# Reshaping a minibinder against a Variovorax HNH endonuclease

A phenylalanine set in a loop is the landmark of this site on the target, an HNH endonuclease from an unclassified Variovorax. The loop continues past acidic residues into a helix bearing another phenylalanine, a leucine and a methionine.

Target sequence: MRASQFKIQFLRRRAFAAQDGLCYYCLQPMGRHVTAEHLVARADGGRNTRSNIVAACRRCSASRHALFPAEAPDPETYQAFVLLMRKAGLWPIERP

Starting binder: MPSKEVQKRKKEFLEEIEKANPETRRIGIKLANHVVKAVPSDELIEKVFVAMIKAIKEENASQ

Computed backbone of the complex, before any changes:
């Protein structure tokens, strides 16, 4: 395991605890499939830090890219999208 | 290339979001620009904009 991957897994576990086990995006309890999300992408200079890593469920993490293939929304914007869709009864979004 | 129906709903939403507080406006505009490009269908995209319009009208009315 590379040292950077070990650090990311450590930060993911810390974020999970700090978030009381709730997904950053949908605010629902997470099961076994928890991902680390960079609030600022590595391509944009984001680092593996406590302030930049949050925990998200696999569905929300994957759908951020699957629903928006041209350009995925940043995490703050996608959080607003997911919470709005949940309020409207449109979450999860079914694929055809 | 979004349908005329999607473009109409996006315009309606942008007219309403201009009335919102600056932070809501910032996030709402970013979201609208992403939603117009979403998959899988224009029907779903229109439903999303209808929900967005309803939410912002309710927020604006409560101010």
């Amino acid at each position: 395991m590379r040292a950077s991957q070990f650090k990311i897994q450590f930060l993911r576990r810390r974020a999970f605890a700090a978030q009381d086990g709730l997904c950053y995006y949908c605010l629902q309890p997470m099961g076994r499939h928890v991902t680390a999300e960079h609030l600022v992408a590595r391509a944009d200079g984001g680092r593996n830090t406590r302030s930049n890593i949050v925990a998200a469920c696999r569905r929300c993490s994957a759908s951020r890219h699957a629903l928006f293939p041209a350009e995925a929304p940043d995490p703050e914007t996608y959080q607003a999208f997911v919470l709005l869709m949940r309020k409207a009864g449109l979450w999860p979004i079914e694929r055809p | 290339m979004p349908s005329k129906e999607v473009q109409k709903r996006k315009k309606e939403f942008l007219e309403e979001i201009e009335k919102a507080n600056p932070e809501t406006r910032r996030i709402g505009i970013k979201l609208a620009n992403h939603v117009v490009k979403a998959v899988p269908s224009d029907e779903l995209i229109e439903k999303v904009f209808v929900a967005m319009i309803k939410a912002i009208k309710e927020e604006n009315a409560s101010q």

All structures and outcomes here come from computer predictions of the interface, and none is measured. Every change is in the 63-residue binder, so residues numbered above 63 belong to the target. Each mutant is built from, and compared with, the best design so far, called the parent.

## E58S

Before E58S goes on the order sheet, does it hurt binding?

Prediction: Yes, modelled binding suffers badly. Glu58, in binder helix 3, only grazes the target's Lys87, yet with serine the binder cannot be placed reliably. So slight a contact does not explain the loss, and the parent stays.

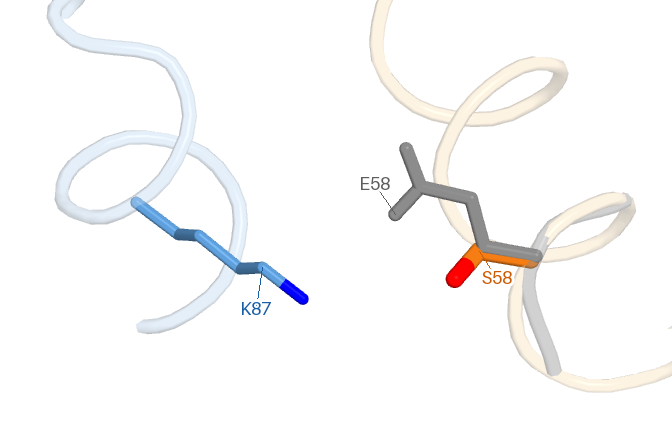
E58S laid onto the parent's pose near target Lys87, with the old side chain gray, the new one orange and the target blue. Each close-up shows one of several predicted models, with close polar atoms joined by dashes; the text goes by what most predictions agree on, which may be fewer bonds.

## L31A

In which direction does L31A shift affinity?

Prediction: Downward; expected affinity drops steeply. Leu31, in binder helix 2, rests against target Thr77 and Phe81, whereas the alanine mutant finds no dependable pose. A methyl group is probably too short to cover that surface. Leucine stays.

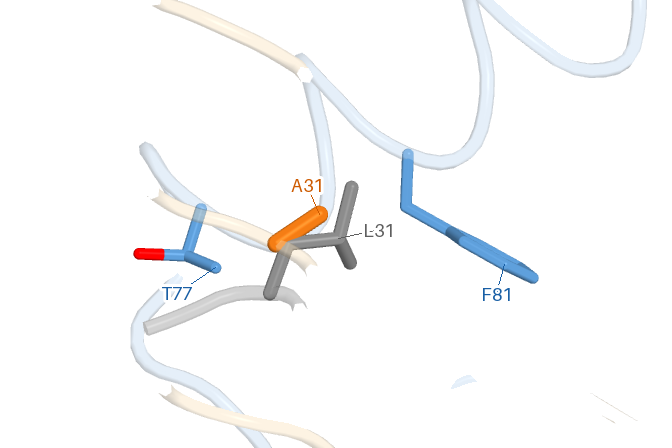
L31A beside target Thr77 and Phe81.

## V48M

Does V48M leave binding intact?

Prediction: Yes, and predicted binding improves. In binder helix 3, Val48 touches target Met85, while methionine reaches Phe81 instead. Its longer, flexible side chain plausibly fits well against the aromatic ring.

Elsewhere, binder Phe13 gains target Leu84, Leu31 gains Ala80, and Val35 moves from Phe81 to Phe68. Binder Val39 gives up Pro69 and its backbone hydrogen bond with Leu67. V48M is carried forward.

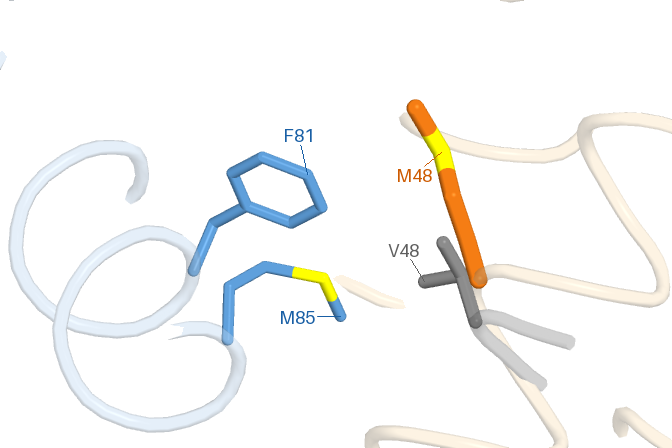
V48M with target Phe81 and Met85.

## H34N

Consider H34N. Does it raise, lower or preserve binding?

Prediction: It roughly preserves computed binding. His34, in binder helix 2, lies against target Phe68, Glu71 and Pro73 and hydrogen-bonds to the Glu71 backbone. Asparagine keeps only Phe68 and Pro73, suggesting that the hydrogen bond is dispensable. Binder Ala38 also picks up Ala70, while Leu31 loses Ala80. The parent retains histidine.

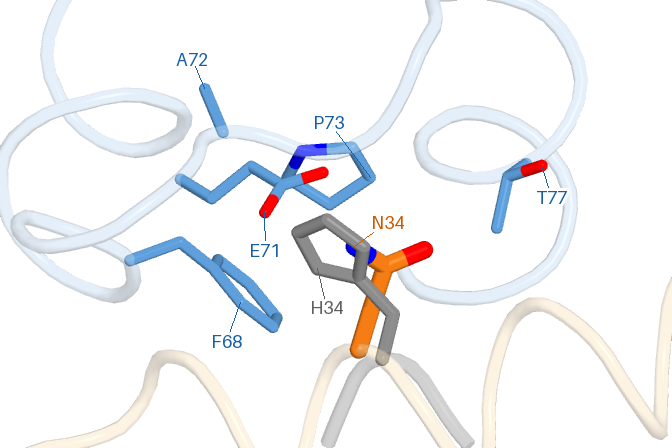
H34N among target Phe68, Glu71, Ala72, Pro73 and Thr77.

## F13M, M48F and A55I

Are F13M, M48F and A55I together likely to strengthen binding?

Prediction: No, they are expected to weaken it greatly. In the parent, Phe13 of helix 1 meets target Leu84, while in helix 3 Met48 meets Phe81 and Ala55 meets Leu84 and Lys87. The mutant has no trustworthy placement. Added bulk on helix 3 may crowd the interface, but no single change can be blamed, and none is kept.

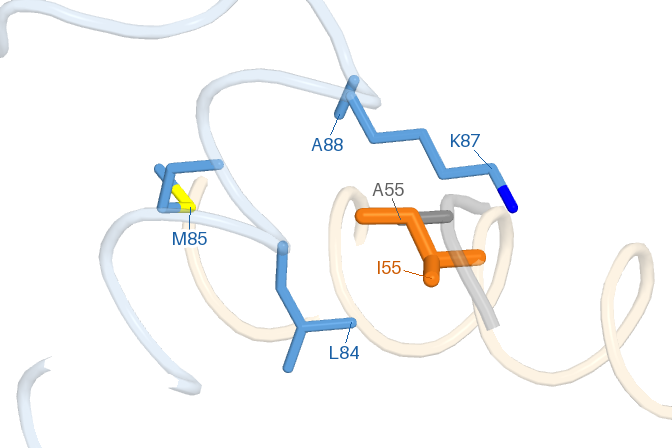
A55I near target Leu84, Met85, Lys87 and Ala88.

## A38S, A51E and E58A

Before ordering A38S, A51E and E58A, should you expect them to hurt binding?

Prediction: Yes, predicted binding suffers heavily. In binder helix 2, Ser38 keeps alanine's contact with target Phe68 and adds a hydrogen bond to the Glu71 backbone. In helix 3, position 51 trades Met85 for Leu90, and position 58 loses its faint touch on Lys87.

Binder Phe13, Leu31 and Ala55 also part from Leu84, Ala80 and Lys87, respectively. Placing a charge beside hydrophobic residues may contribute to the loss. The parent stands.

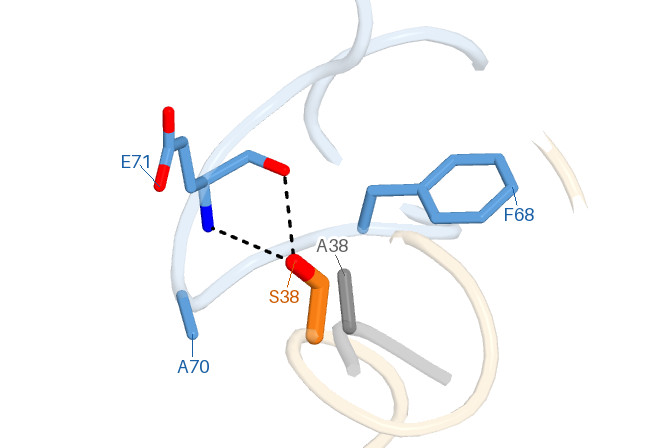
A38S with target Phe68, Ala70 and Glu71.

## H34L, A38S and A51E

Which way do H34L, A38S and A51E move affinity?

Prediction: Far downward in the model, and the pose shifts. Binder Leu34 keeps target Phe68 and Pro73 and gains Phe81, but loses Glu71 and the hydrogen bond. Ser38 stays on Phe68, while Glu51 leaves Met85 and merely skims Leu84, Lys87 and Ala88.

Binder Val35 switches from Phe68 to Phe81, Leu44 gains Leu90 and Met48 gains Leu84, while Phe13 loses Leu84 and Leu31 loses Thr77. The new hydrophobic contacts apparently fail to make up for the disruption. The mutant is dropped.

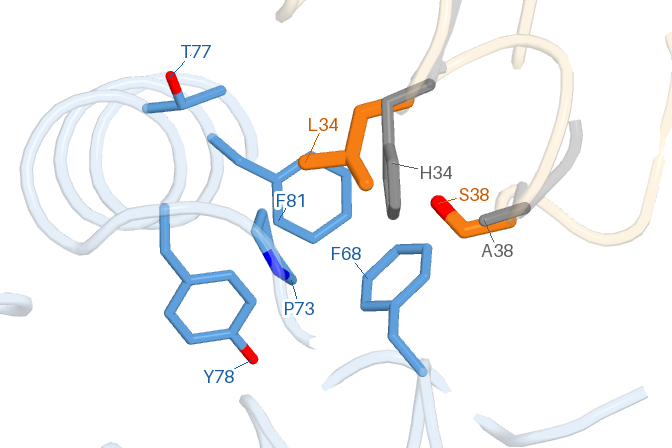
H34L and A38S, with the parent laid onto the new pose, near target Phe68, Pro73, Thr77, Tyr78 and Phe81.

## L31Y, A55L and E58M

Do L31Y, A55L and E58M leave binding intact?

Prediction: No, they severely impair modelled binding. The parent's Leu31 nestles among target Thr77, Ala80 and Phe81, Ala55 touches Leu84 and Lys87, and Glu58 brushes Lys87. No reliable complex emerges for the mutant, perhaps because tyrosine or leucine overfills its space. The parent is retained.

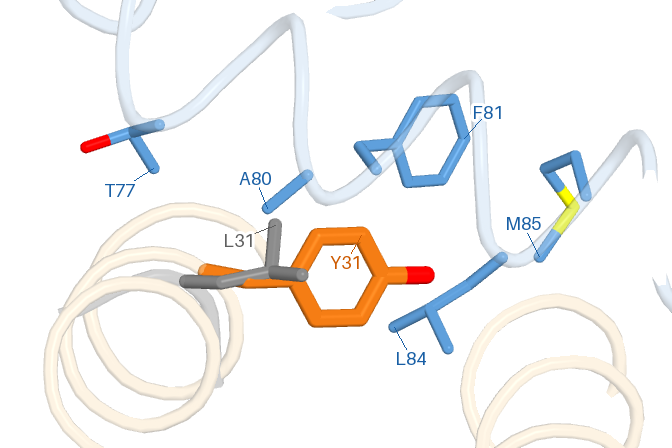
L31Y laid onto the parent's pose, with target Thr77, Ala80, Phe81, Leu84 and Met85.

## L31I

Consider L31I. Is binding raised, lowered or preserved?

Prediction: Computed binding is lowered sharply. Binder Ile31 holds target Phe81 but loses Thr77 and Ala80, and a new hydrogen bond from binder Lys30 to Thr77 does not compensate. Isoleucine matches leucine in size but branches nearer the backbone, so shape seems to matter here as well as hydrophobicity. Leu31 remains.

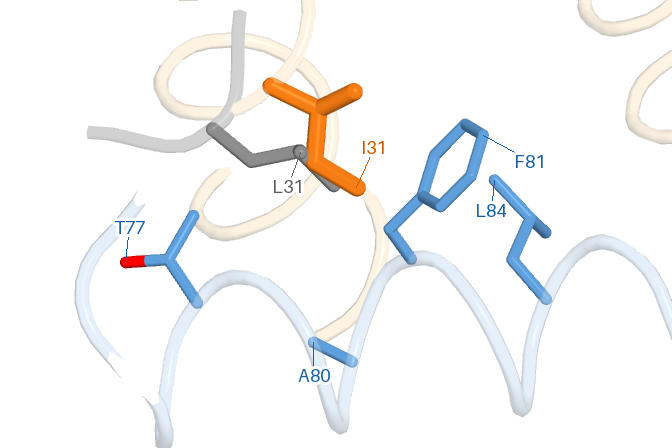
L31I beside target Thr77, Ala80, Phe81 and Leu84.

## E23R

Is E23R likely to strengthen binding?

Prediction: No, it is predicted to weaken it. Glu23, in binder helix 2, sits near the like charge of target Glu76, and arginine turns that pairing into a salt bridge. This looks favorable, so the contacts do not explain the result. The change is not kept.

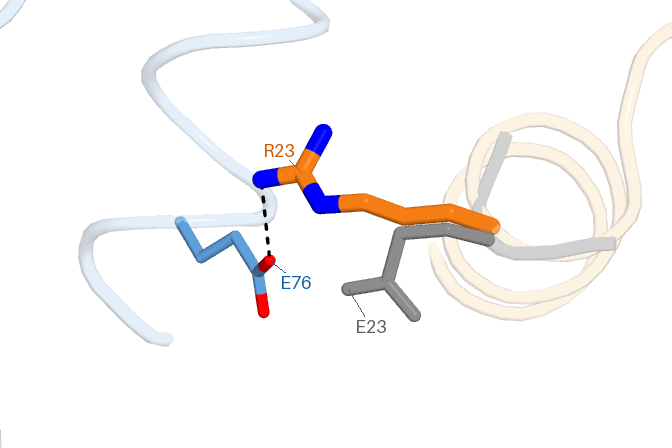
E23R next to target Glu76.

## R26W

Before R26W joins the order sheet, does it harm binding?

Prediction: Yes, expected binding suffers. Arg26, in binder helix 2, forms a salt bridge with target Glu76, whereas tryptophan makes no lasting contact. Losing the charge pair is the likely cost, and arginine stays.

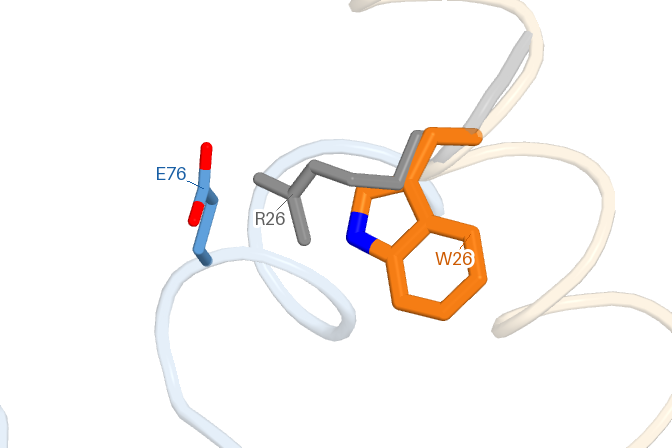
R26W near target Glu76.

## R26Y, H34A and V35L

In which direction do R26Y, H34A and V35L shift affinity?

Prediction: Downward; computed affinity falls a long way. Along binder helix 2, Tyr26 loses the salt bridge to target Glu76, Ala34 retains only Phe68, and Leu35 just grazes Phe68 and Phe81 where valine rests against Phe68.

Binder Phe13 also loses Leu84, Leu31 loses Ala80, and Glu59 loses its salt bridge to Lys87. The cost may be spread across these losses. The parent stays.

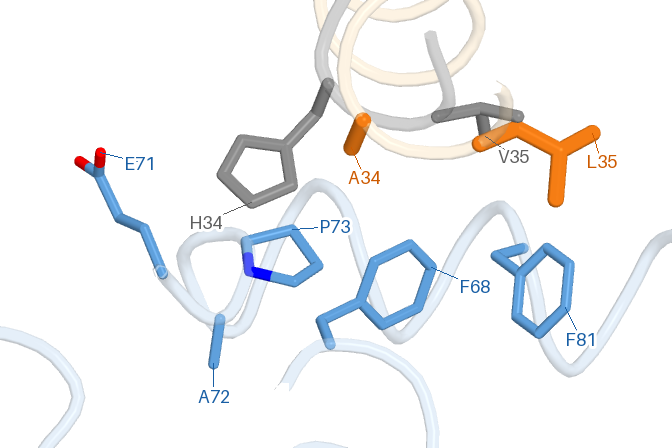
H34A and V35L with target Phe68, Glu71, Ala72, Pro73 and Phe81.

## K11E, V39G and A51E

Does binding stay intact with K11E, V39G and A51E?

Prediction: No, predicted binding is impaired. Position 11, in binder helix 1, has no stable target contact either way. In the binder's loop, glycine loosens Val39's hold on target Phe68, while Glu51 keeps Met85 and adds Leu90.

Binder Met48 gains Phe68 and Glu59 settles against Lys87, but Ala38, Pro40 and Ala55 lose Phe68, Pro69 and Lys87, respectively. A51E again appears in a poorer mutant, though never alone. None of the changes is kept.

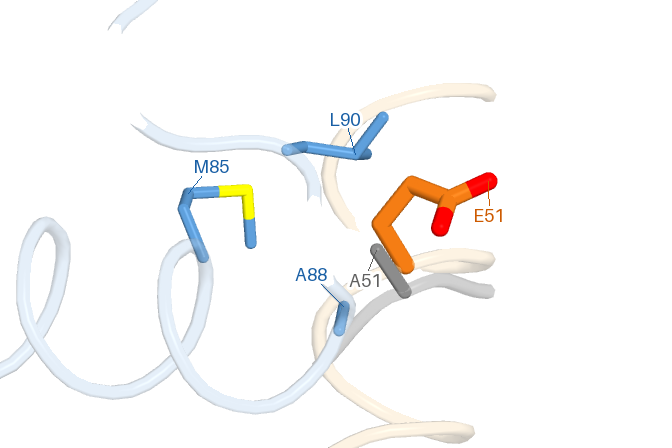
A51E among target Met85, Ala88 and Leu90.

## K30T, L31Q and H34L

Consider K30T, L31Q and H34L. Do they raise, lower or preserve binding?

Prediction: They lower modelled binding drastically, leaving no credible pose. In binder helix 2, they remove Lys30's salt bridge to target Asp74, put a polar amide where Leu31 meets Thr77, Ala80 and Phe81, and replace the histidine lying against the target loop. Any of these could contribute. The parent stands.

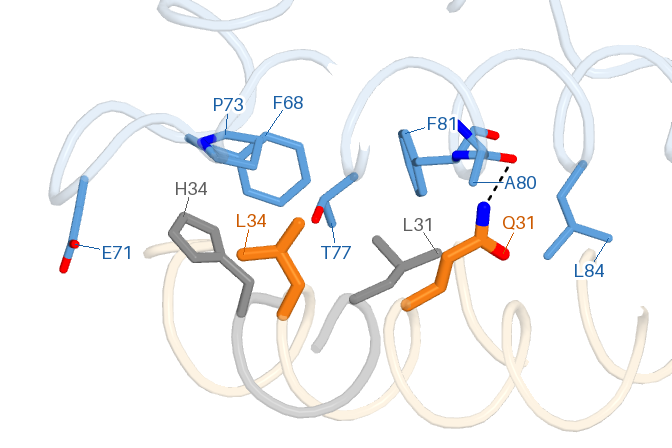
H34L and L31Q with target Phe68, Glu71, Pro73, Thr77, Ala80, Phe81 and Leu84.

## G28A, A38F and A55G

Are G28A, A38F and A55G likely to strengthen binding?

Prediction: Yes, stronger binding is expected. Position 28, in binder helix 2, has no persistent target contact before or after, though alanine generally favors a helix more than glycine does. Phe38 lies against target Glu71, where alanine touches Phe68. Gly55 only skims Leu84, Lys87 and Ala88, loosening alanine's contact with Leu84 and Lys87.

Binder Lys54 now rests on Ala88 and hydrogen-bonds to its backbone, and Met48 moves from Phe81 to Phe68. Binder Lys37 loses its salt bridge with Glu71, and Pro40 loses Pro69. The new ring may cover more of the loop while glycine lets helix 3 settle, but credit cannot be assigned individually. All three changes are carried forward.

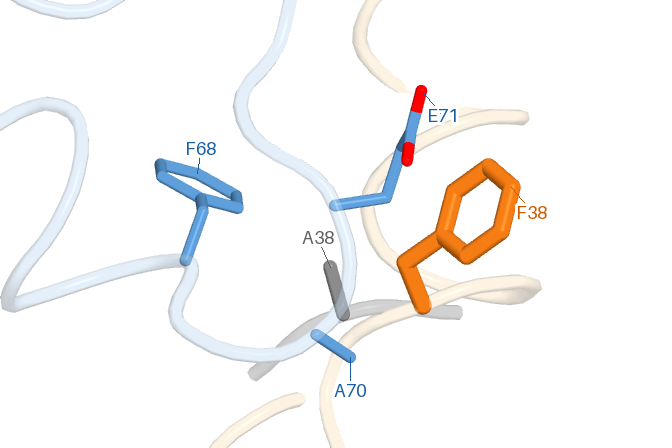
A38F beside target Phe68, Ala70 and Glu71.

## F38M, V39T and M52F

Before F38M, V39T and M52F are ordered, do they hurt binding?

Prediction: Yes, computed binding suffers greatly. The parent's Phe38 meets target Glu71, Val39 meets Phe68, and Met52 of helix 3 fits among Phe81, Leu84 and Met85. The mutant cannot be positioned with confidence. A rigid ring may not fit where methionine does, although the other changes could matter as much. All are discarded.

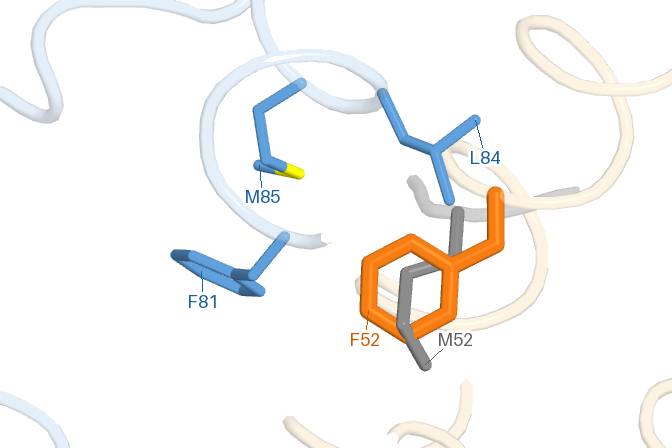
M52F with target Phe81, Leu84 and Met85.

## E58Q

Which way does E58Q shift affinity?

Prediction: Neither way; predicted affinity is about the same. Binder Glu58 and its glutamine replacement both lie against target Lys87. Given the earlier serine result, side-chain length may matter more here than charge, though the parents differ. Glutamate is retained.

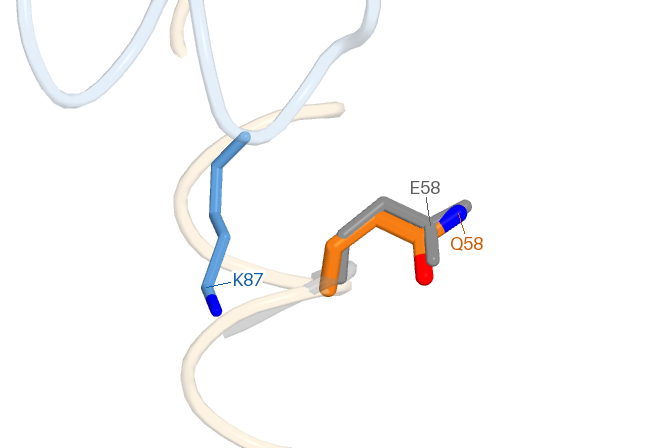
E58Q next to target Lys87.

## The resulting design

The best design carries G28A, A38F, V48M and A55G. It is predicted to bind far better than the starting binder, with a confidently modelled interface.

Final binder: MPSKEVQKRKKEFLEEIEKANPETRRIAIKLANHVVKFVPSDELIEKMFVAMIKGIKEENASQ

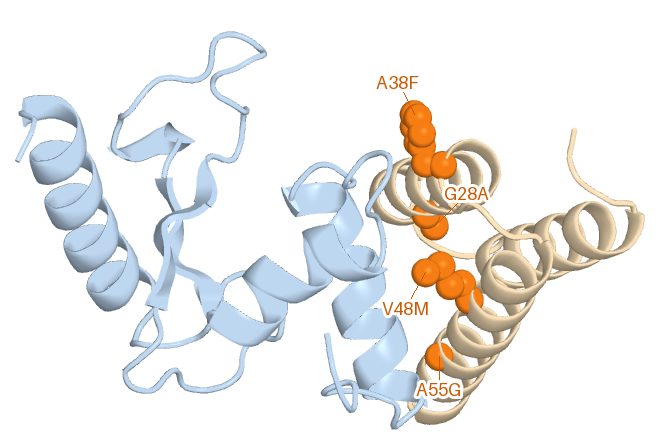
The whole final complex, with the target pale blue, the binder pale orange and side chains that differ from the start as orange spheres.

## What this target wants from a binder

The predictions favor a closely fitted hydrophobic center. The clearest preference is leucine at binder position 31, against target Thr77 and Phe81. Binder Phe13, Ala51, Met52 and Ile56 cover the patch around Leu84 and Met85, while Val35, Val39 and Met48 gather on Phe68, with methionine preferred to valine at 48. Histidine or asparagine serves at 34, against the target loop. Ala28, Phe38 and Gly55 are favored as a set.

Around the edge, the favored design pairs binder Arg26 with target Glu76, Lys30 with Asp74, Glu59 with Lys87, and Lys54 with the Ala88 backbone. Position 58 accepts glutamate or glutamine.

The predictions argue against alanine or isoleucine at 31, serine at 58, tryptophan at 26 and, despite its salt bridge, arginine at 23. Less firmly, because the evidence comes from combined changes, they discourage glutamate at 51 and extra bulk at 52 or 55.